# Nanobody replacements against a GIY-YIG nuclease family protein

The target is a GIY-YIG nuclease family protein from Sphingomonadales.

Target sequence: MEKGGWVYIMANRYRGGMYVGVSADLIRRVHRHRTGEGSAHVAERDKTMLVYAERHEEIEQAIVREKRIKRWRREWKFALIEEENPDWRDLWEVWFSKE

Starting nanobody, numbered sequentially: EVQLVESGGGVVQPGGSLRLSCAASGFTFSIDSMYWYRQAAGIERELIASISSGGTTEYVDSVKGRFTISRDNSENTMYLQMNSLRAEDTGLYYCAAFEARSRGIITRATLYWGQGTLVTVSS

Modelled complex:
């Protein structure tokens, strides 16, 4: 059975601290980041805004991609985010702030 | 356009059971993950259960062991089996579905919501 996966970037502010993660269930994982539910990684430090996500057809592809992005310079992560989200809007609020 | 239709809500006594259904239709791409949220009066919606396209589930602590989420991908229908219901489970239960392309760099993904089905747990 094929199972997709998401590579995503959380941030604490515009061009601020970032956390790169991977998940089979993006909404659930981002919810955990925003509520503090579950274990807090040191690298997650208050990062509650979802600023970037990309889907891969298989979770293994997402894991490889996530490992590569984690090693990128900050400027390269900025460029990745800003290609589609130049203002670093919190994508969670776009999806859940109806009205 | 994507439509989500919830059903199965109603009035039950404490300790009772209900089964909610959510049927998805009208999508252009794939339904990735599906969710149940609930909203009690005067409170923001709470994510209570999730299920991925591959069938991986997760629950908030307050419903673990009492609620079971499942999905039938052939009918794009999700279910919530609610057992051992309590008064604090009363609220409006929303289905949500995350439509996404099977691959791609963002942003064509959309979260759709149903209108909700009311569950009342009352003596």
């Amino acid at each position: 059975m094929e199972k997709g996966g998401w590579v995503y970037i959380m941030a604490n502010r515009y061009r601020g601290g970032m956390y790169v993660g991977v998940s089979a269930d993006l909404i659930r994982r981002v919810h955990r980041h925003r509520t503090g539910e579950g274990s807090a990684h040191v690298a997650e430090r208050d990062k509650t805004m979802l600023v970037y996500a990309e889907r891969h057809e298989e979770i293994e592809q997402a894991i490889v991609r996530e490992k590569r992005i984690k090693r990128w310079r900050r400027e390269w992560k900025f460029a990745l985010i800003e290609e589609e989200n130049p203002d670093w809007r919190d994508l969670w609020e776009v999806w859940f702030s109806k009205e | 356009e994507v439509q989500l239709v919830e059903s199965g809500g109603g009035v039950v006594q404490p300790g009772g059971s209900l089964r909610l259904s959510c049927a998805a239709s009208g999508f252009t791409f794939s339904i990735d993950s599906m969710y149940w949220y609930r909203q009690a009066a005067g409170i923001e919606r709470e994510l209570i259960a999730s299920i991925s396209s591959g069938g991986t589930t997760e629950y908030v602590d307050s419903v673990k062991g009492r609620f079971t989420i499942s999905r039938d991908n052939s009918e794009n229908t999700m279910y919530l089996q609610m057992n051992s219901l309590r008064a604090e489970d009363t609220g409006l239960y929303y289905c949500a579905a995350f439509e996404a392309r099977s691959r791609g760099i963002i942003t064509r993904a959309t979260l759709y919501w149903g209108q909700g089905t009311l569950v009342t747990v009352s003596s």

Every structure and outcome here comes from computation, not from measured binding.

## Variant 1: Trp52, Tyr53, Met98

The binder takes tryptophan in place of Ser52, tyrosine in place of Ser53 and methionine in place of Phe98. The CDR2 serines graze target Ala24 and Arg55, while Phe98 in CDR3 rests against target Trp6, Leu26, Ile27 and Trp95.

Predicted binding is weaker than the starting design's. No reliable pose emerges, so contacts cannot explain why.

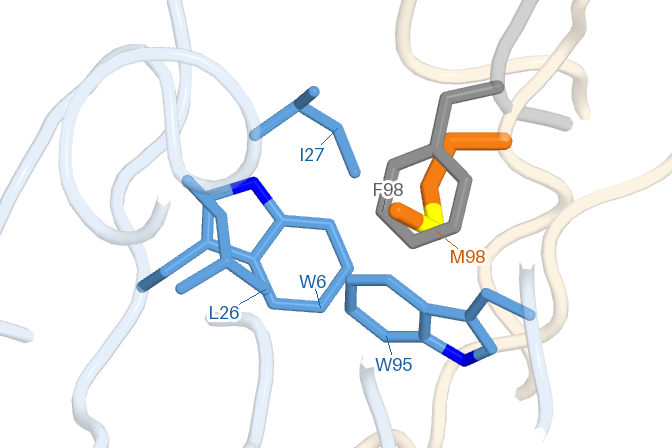
Methionine (orange) in place of Phe98 (gray), with target Trp6, Leu26, Ile27 and Trp95 (blue). Here and below, any dashes link polar atoms that lie close in one sampled model; some don't hold up in repeat predictions, and the text doesn't count them.

## Variant 2: Gly50, Tyr98, Lys101

This variant has glycine in place of Ser50, tyrosine in place of Phe98 and lysine in place of Arg101. Ser50 hydrogen-bonds to target Asp25, Phe98 covers the hydrophobic patch, and Arg101 brushes target Arg55.

By the model, it is far less likely to bind, and its placement is uncertain. Losing a hydrogen bond or burying a hydroxyl could be costly.

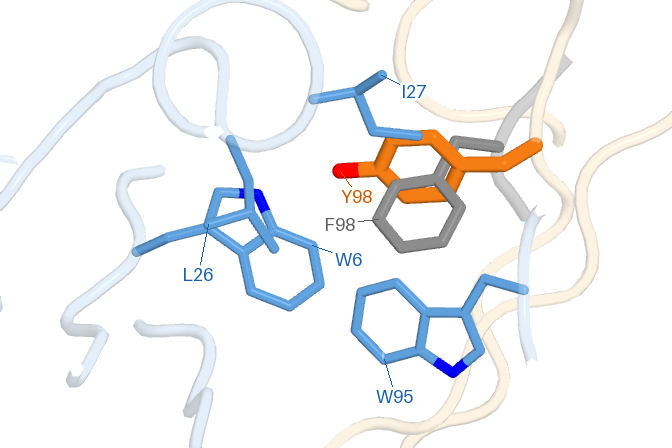
Tyrosine in place of Phe98, beside target Trp6 and Trp95.

## Variant 3: His52, Glu54, Gln100

Next come histidine in place of Ser52, glutamate in place of Gly54 and glutamine in place of Ala100. Ser52 skims target Ala24, Gly54 skims target Met1 and Lys3, and Ala100 sits against target Trp6.

The variant is predicted to bind much worse. It lacks a dependable pose; glutamine may be too large beside that tryptophan.

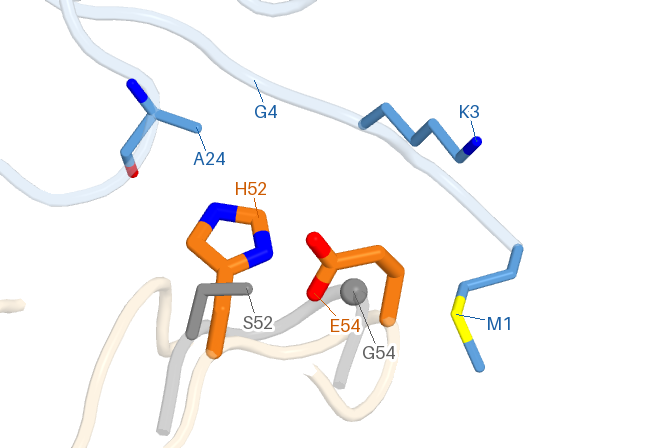
Histidine in place of Ser52 and glutamate in place of Gly54, near target Met1, Lys3 and Ala24.

## Variant 4: Glu33, Arg53, Gly101

The replacements are glutamate in place of Ser33, arginine in place of Ser53 and glycine in place of Arg101. Ser33 in CDR1 grazes target Ala24 and Asp25; the others graze target Arg55.

Predicted binding is weaker, leaving the starting design ahead. Without a trustworthy pose, repulsion between like charges is only a guess.

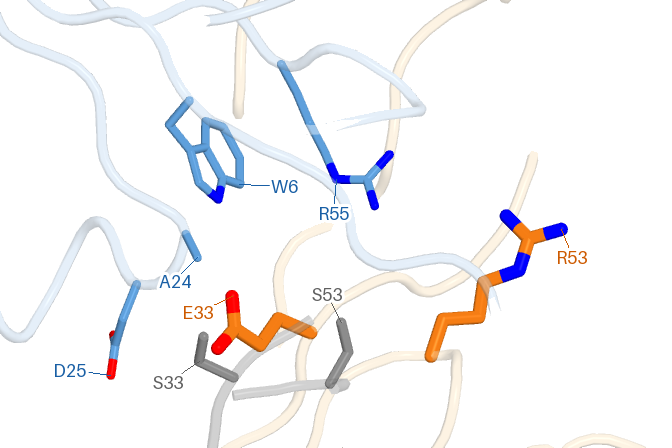
Glutamate in place of Ser33 and arginine in place of Ser53, near target Asp25 and Arg55.

## Variant 5: Leu98, Pro101, Leu108

CDR3 receives leucine in place of Phe98, proline in place of Arg101 and leucine in place of Arg108. Of the old residues, only Phe98 makes substantial contact, on the hydrophobic patch.

This variant is predicted to bind better and becomes the best design so far. Leu98 packs only against target Trp6 and the other two add no contacts, though binder Ser102 gains a backbone hydrogen bond with target Glu57. Proline may stiffen the loop favorably, but the contacts explain little.

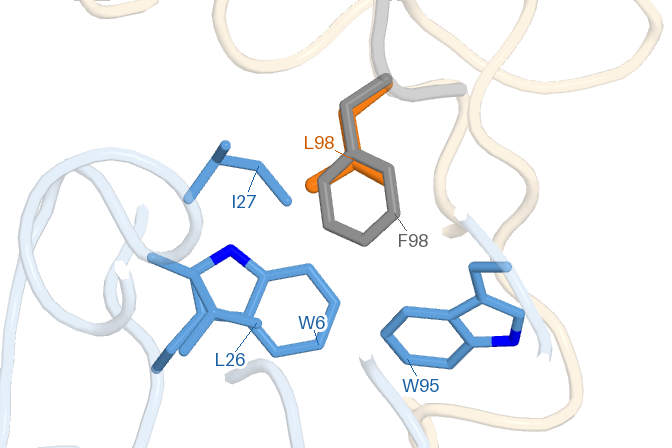
Leucine in place of Phe98, with target Trp6, Leu26, Ile27 and Trp95.

## Variant 6: Leu54, Asp100, Trp106

Here the binder has leucine in place of Gly54, aspartate in place of Ala100 and tryptophan in place of Ile106. Gly54 brushes target Glu2 and Ala100 meets target Trp6. Ile106 lies against target Trp6, Ala53 and Trp95, pairing backbones with that alanine.

Predicted binding is much weaker, with no settled pose. Charge or extra bulk may fit this nonpolar surface poorly.

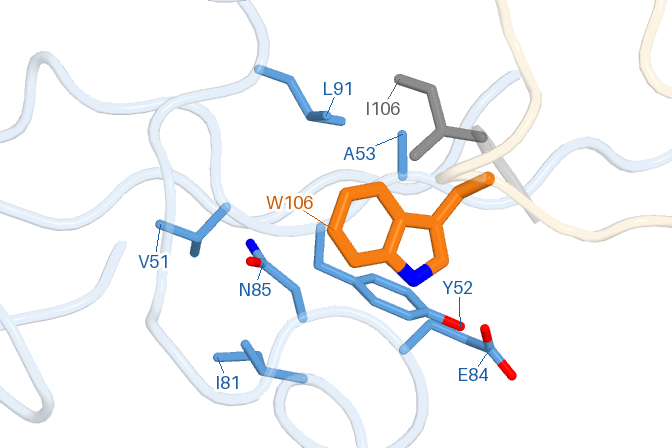
Tryptophan in place of Ile106, near target Tyr52, Ala53 and Leu91.

## Variant 7: Met33, Pro109

This pair is methionine in place of Ser33 and proline in place of Ala109. Ser33 just reaches target Ala24 and Asp25, and Ala109 just reaches target Trp6 and Trp95.

The model finds it more likely to bind, and both replacements carry forward. The pose shifts, giving up several hydrogen bonds. Met33 leans on target Asp25, while Pro109 nestles against target Trp6, Ala53 and Trp95, its backbone hydrogen-bonding to the last. Proline rings suit aromatic faces, which plausibly contributes.

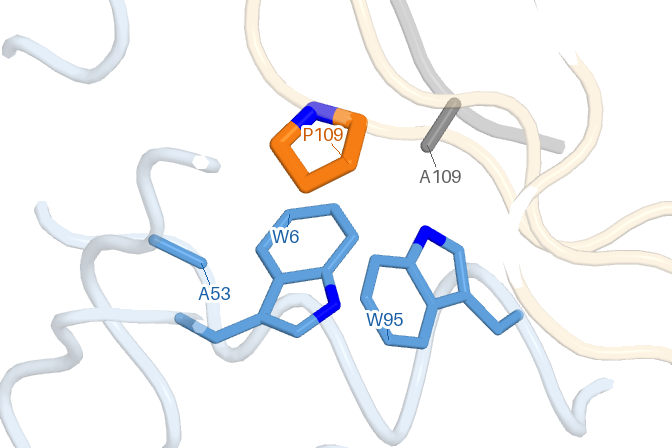
Proline in place of Ala109, with target Trp6, Ala53 and Trp95.

## Variant 8: Ser35, Glu50, Glu109

Now consider serine in place of Tyr35 and glutamate in place of both Ser50 and Pro109. Tyr35 hydrogen-bonds to target Asp25 and contacts target Ile27. Ser50 now bonds to target Arg28, and Pro109 meets the two tryptophans.

The result is predicted to bind far worse. In a shifted pose, Ser35 loses contact and Glu109 merely grazes target Trp95. Glu50 forms a salt bridge with target Arg28 but lies near the negative target Asp25. Lost packing and repulsion probably outweigh the bridge.

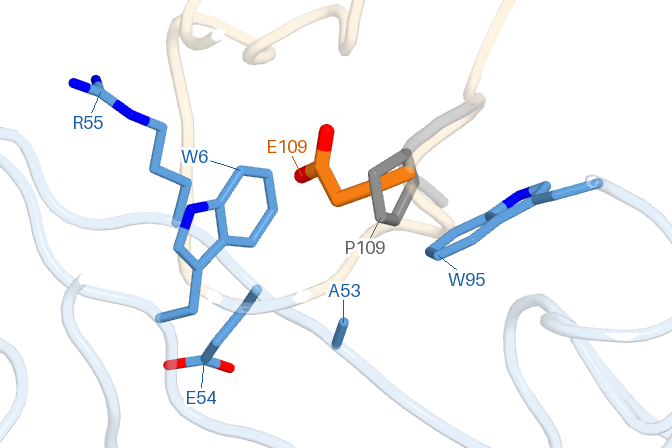
Glutamate in place of Pro109, near target Trp6, Ala53 and Trp95.

## Variant 9: Ile32, Tyr58, Trp111

The binder gets isoleucine in place of Asp32, tyrosine in place of Glu58 and tryptophan in place of Leu111. Asp32 hydrogen-bonds to target Trp6 and forms a salt bridge with target Arg55. Glu58 contacts target Arg28, and Leu111 contacts target Ile27, Trp95 and Phe96.

Binding is far less likely, by the model, and no convincing pose appears. Isoleucine's inability to make aspartate's polar bonds may matter.

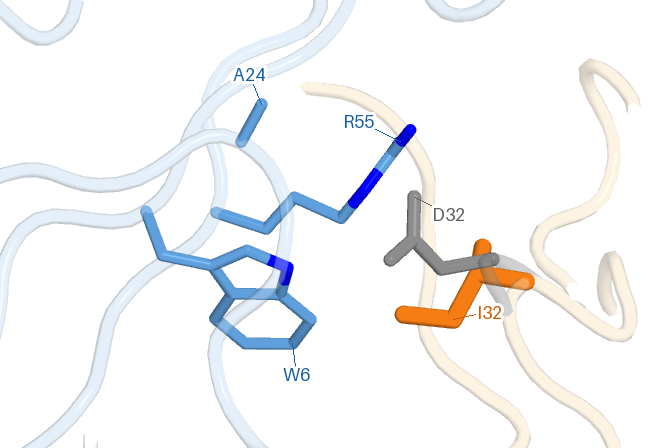
Isoleucine in place of Asp32, near target Trp6 and Arg55.

## Variant 10: Ser33, Arg101, Leu106

Two reversions, serine in place of Met33 and arginine in place of Pro101, accompany leucine in place of Ile106. Met33 contacts target Asp25, Pro101 has no steady partner, and Ile106 now lies against target Glu83 and Glu84.

Predicted binding weakens. Ser33 only brushes target Ala24, Arg101 stays free, and Leu106 retains just target Glu84. Framework Tyr37 also releases target His31, so several small losses may add up.

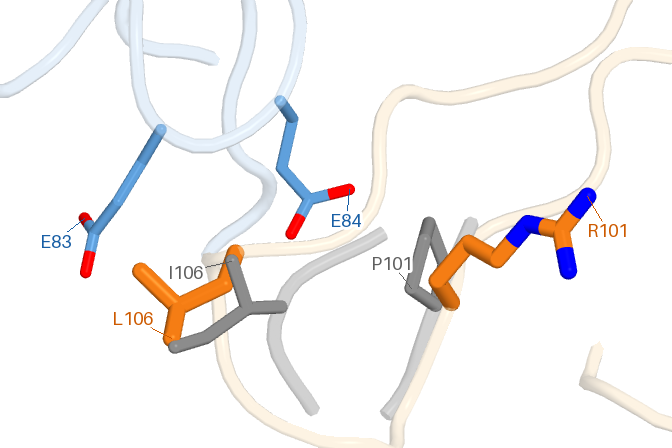
Leucine in place of Ile106 and arginine in place of Pro101, with target Glu83 and Glu84.

## Variant 11: Gly32, Lys106, Tyr110

This design carries glycine in place of Asp32, lysine in place of Ile106 and tyrosine in place of Thr110. Asp32 holds target Trp6 and Arg55, Ile106 meets the two glutamates, and Thr110 skims target Trp95.

It is predicted to bind much worse. Tyr110 settles against target Trp95, but Gly32 and Lys106 make no lasting contact, probably costing more than the ring adds.

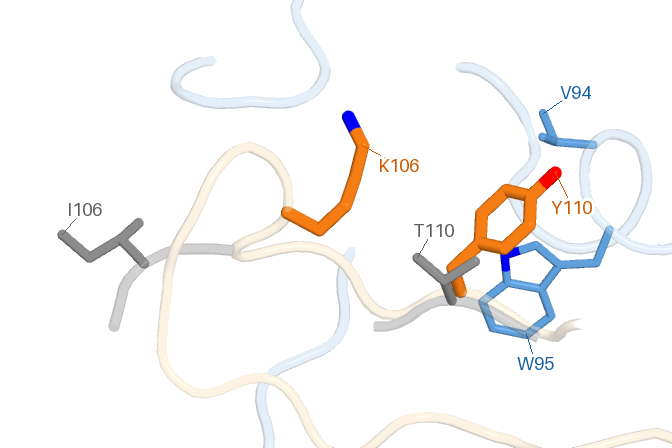
Lysine in place of Ile106 and tyrosine in place of Thr110, with target Val94 and Trp95 and the old binder overlaid on the new pose.

## Variant 12: Trp35, His108

The replacements are tryptophan in place of Tyr35 and histidine in place of Leu108. Tyr35 engages target Asp25 and Ile27; Leu108 now contacts target Tyr52, Glu84, Asn85 and Leu91.

Predicted binding is far weaker. Both new residues keep those partners, and new hydrogen bonds form. However, binder Asp32 loses target Trp6, and binder Tyr37 loses its bond to target His31, so the harm may be indirect.

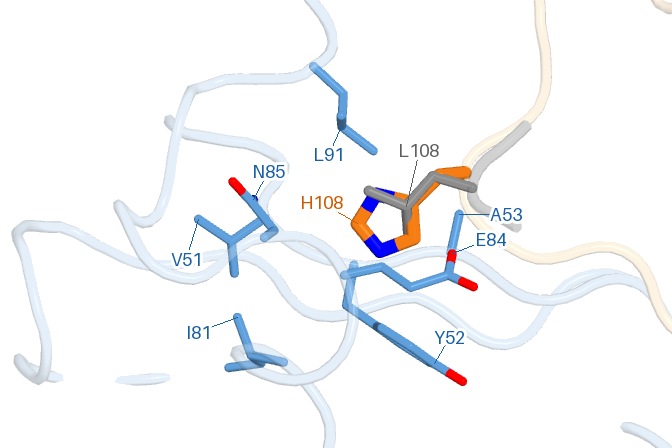
Histidine in place of Leu108, among target Tyr52, Glu84, Asn85 and Leu91.

## Variant 13: Arg32, Gly58

Two acids change, with arginine in place of Asp32 and glycine in place of Glu58. Asp32 bonds to target Trp6 and Arg55, while Glu58 rests against target Arg28.

The model makes this variant much less likely to bind. The pose moves, Arg32 finds no steady partner, and Gly58 scarcely reaches target Arg28. Reversing the charge opposite target Arg55 is a likely contributor.

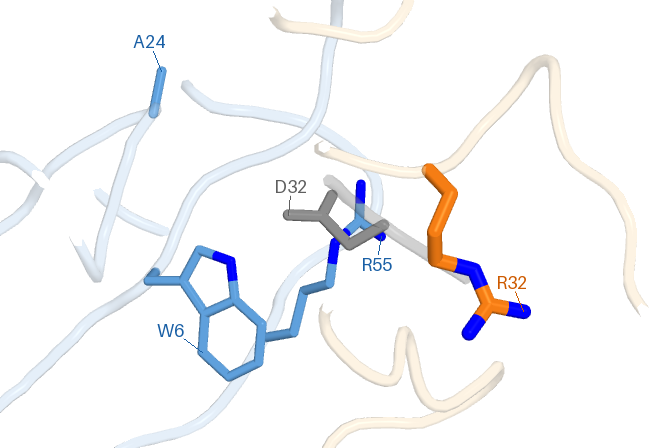
Arginine in place of Asp32, near target Trp6 and Arg55.

## Variant 14: Leu54, Arg106, Asp108

Next are leucine in place of Gly54, arginine in place of Ile106 and aspartate in place of Leu108. Gly54 grazes target Met1, Ile106 meets target Glu83 and Glu84, and Leu108 sits among target Tyr52, Glu84, Asn85 and Leu91.

The combination is predicted to bind far worse. Leu54 gains packing at the target's N-terminus, and Arg106 forms a salt bridge with target Glu83. Asp108, though, keeps only target Leu91; a carboxylate probably suits this partly nonpolar, partly acidic site poorly.

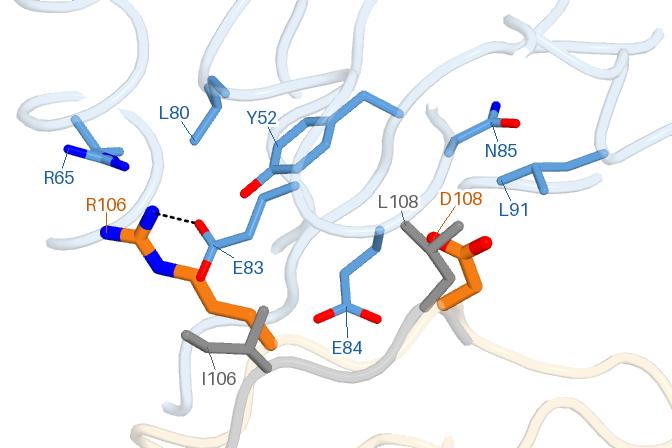
Aspartate in place of Leu108 and arginine in place of Ile106, near target Glu83, Glu84 and Leu91.

## Variant 15: Tyr103, Arg106, Tyr110

CDR3 takes tyrosine in place of Arg103, arginine in place of Ile106 and tyrosine in place of Thr110. Arg103 has no stable contact, Ile106 meets the two glutamates, and Thr110 brushes target Trp95.

Predicted binding is stronger, making this the best design so far. Tyr103 lies against target Glu54, His56 and Arg65 and pairs backbones with target Arg55. Arg106 adds the salt bridge to target Glu83, and Tyr110 covers target Val94 and Trp95. The broader interface probably helps, although Arg106 and Tyr110 each appear in a losing variant too, so neither guarantees a gain.

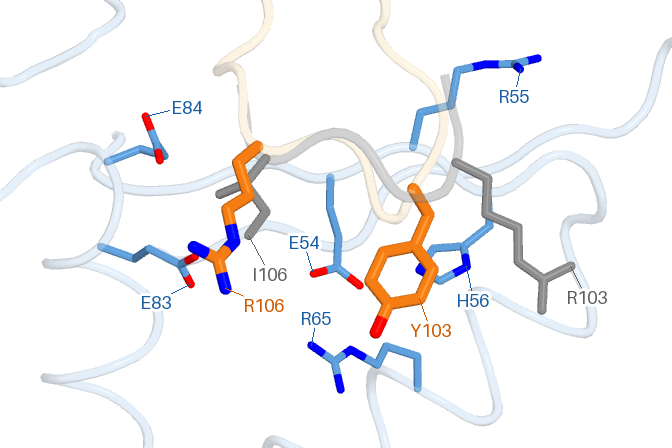
Tyrosine in place of Arg103 and arginine in place of Ile106, with target His56, Arg65 and Glu83.

## Variant 16: His98, Ala102, Trp103

This variant has histidine in place of Leu98, alanine in place of Ser102 and tryptophan in place of Tyr103. Leu98 now spans target Trp6, Leu26, Ile27 and Trp95. Ser102 skims target Arg55 and Glu57, and Tyr103 occupies the site around target His56.

Predicted binding is much weaker. His98 keeps only target Trp6 and Ile27, while Ala102 and Trp103 just graze target Glu57. Histidine may be too polar for its site, and tryptophan too bulky.

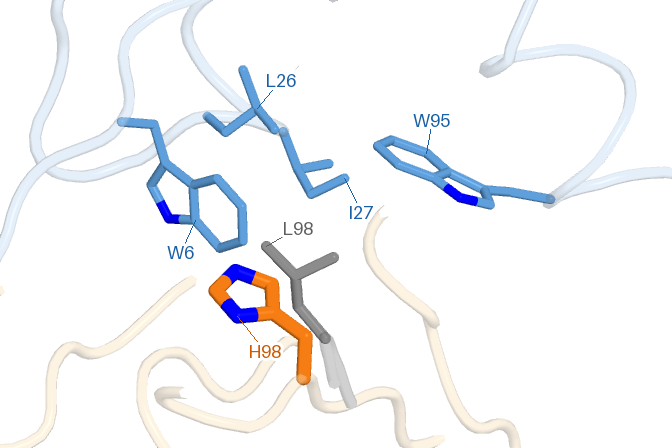
Histidine in place of Leu98, with target Trp6, Leu26, Ile27 and Trp95.

## Variant 17: Asn50, Tyr102, Ser103

Here are asparagine in place of Ser50, tyrosine in place of Ser102 and serine in place of Tyr103. Ser50 bonds to target Arg28, Ser102 makes glancing contacts, and Tyr103 meets target Glu54, His56 and Arg65.

The design is predicted to bind worse. Asn50 bonds to target Asp25 and Arg28, but Tyr102 finds no partner and Ser103 only brushes target Arg55. The ring seems useful specifically at position 103.

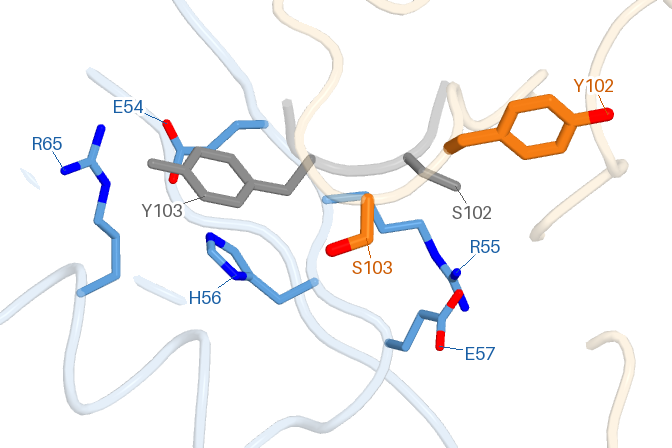
Serine in place of Tyr103 and tyrosine in place of Ser102, near target Arg55, His56 and Glu57.

## Variant 18: Met32, Tyr54, Ile111

The binder receives methionine in place of Asp32, tyrosine in place of Gly54 and isoleucine in place of Leu111. Asp32 holds target Trp6 and Arg55, Gly54 grazes target Glu2, and Leu111 contacts target Ile27, Trp95 and Phe96.

By the model, binding is far less likely, with no reliable pose. Every variant lacking Asp32 fares much worse, suggesting that its bonds matter, though none changes it alone.

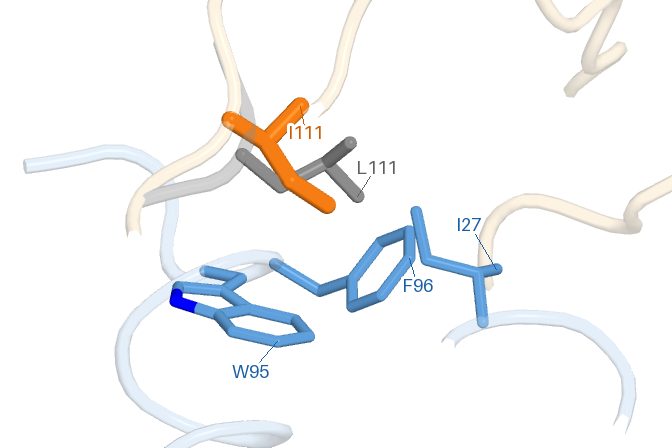
Isoleucine in place of Leu111, near target Ile27, Trp95 and Phe96.

## What this target wants from a binder

Variant 15 is the overall best, predicted to bind far better than the start. It carries Met33, Leu98, Pro101, Tyr103, Arg106, Leu108, Pro109 and Tyr110.

Final sequence: EVQLVESGGGVVQPGGSLRLSCAASGFTFSIDMMYWYRQAAGIERELIASISSGGTTEYVDSVKGRFTISRDNSENTMYLQMNSLRAEDTGLYYCAALEAPSYGIRTLPYLYWGQGTLVTVSS

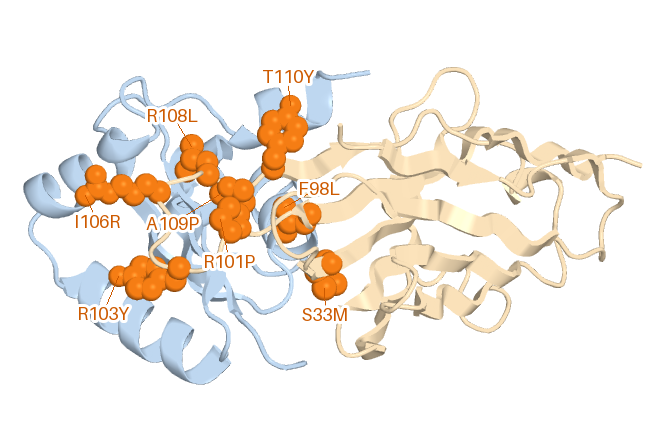
The final complex, with the target pale blue, the binder pale orange and side chains that differ from the start as orange spheres.

The predictions favor nonpolar CDR3 residues (Leu98, Ala100, Pro109 and Leu111) over the patch around target Trp6, Ile27 and Trp95. Tyr110 extends that cover, Leu108 meets target Leu91, and framework Tyr37 and Trp113 meet target Phe96.

Around this core, they favor matched polar partners: Asp32 for target Trp6 and Arg55, Tyr35 for target Asp25, Tyr37 for target His31, Tyr103 beside target His56, and Arg106 for target Glu83.

They disfavor removing Asp32, placing acids at binder positions 100, 108 or 109, putting polar rings at 98, and exchanging Tyr35 or Tyr103 for serine or tryptophan. Because the replacements come in groups, each single-position preference remains an inference.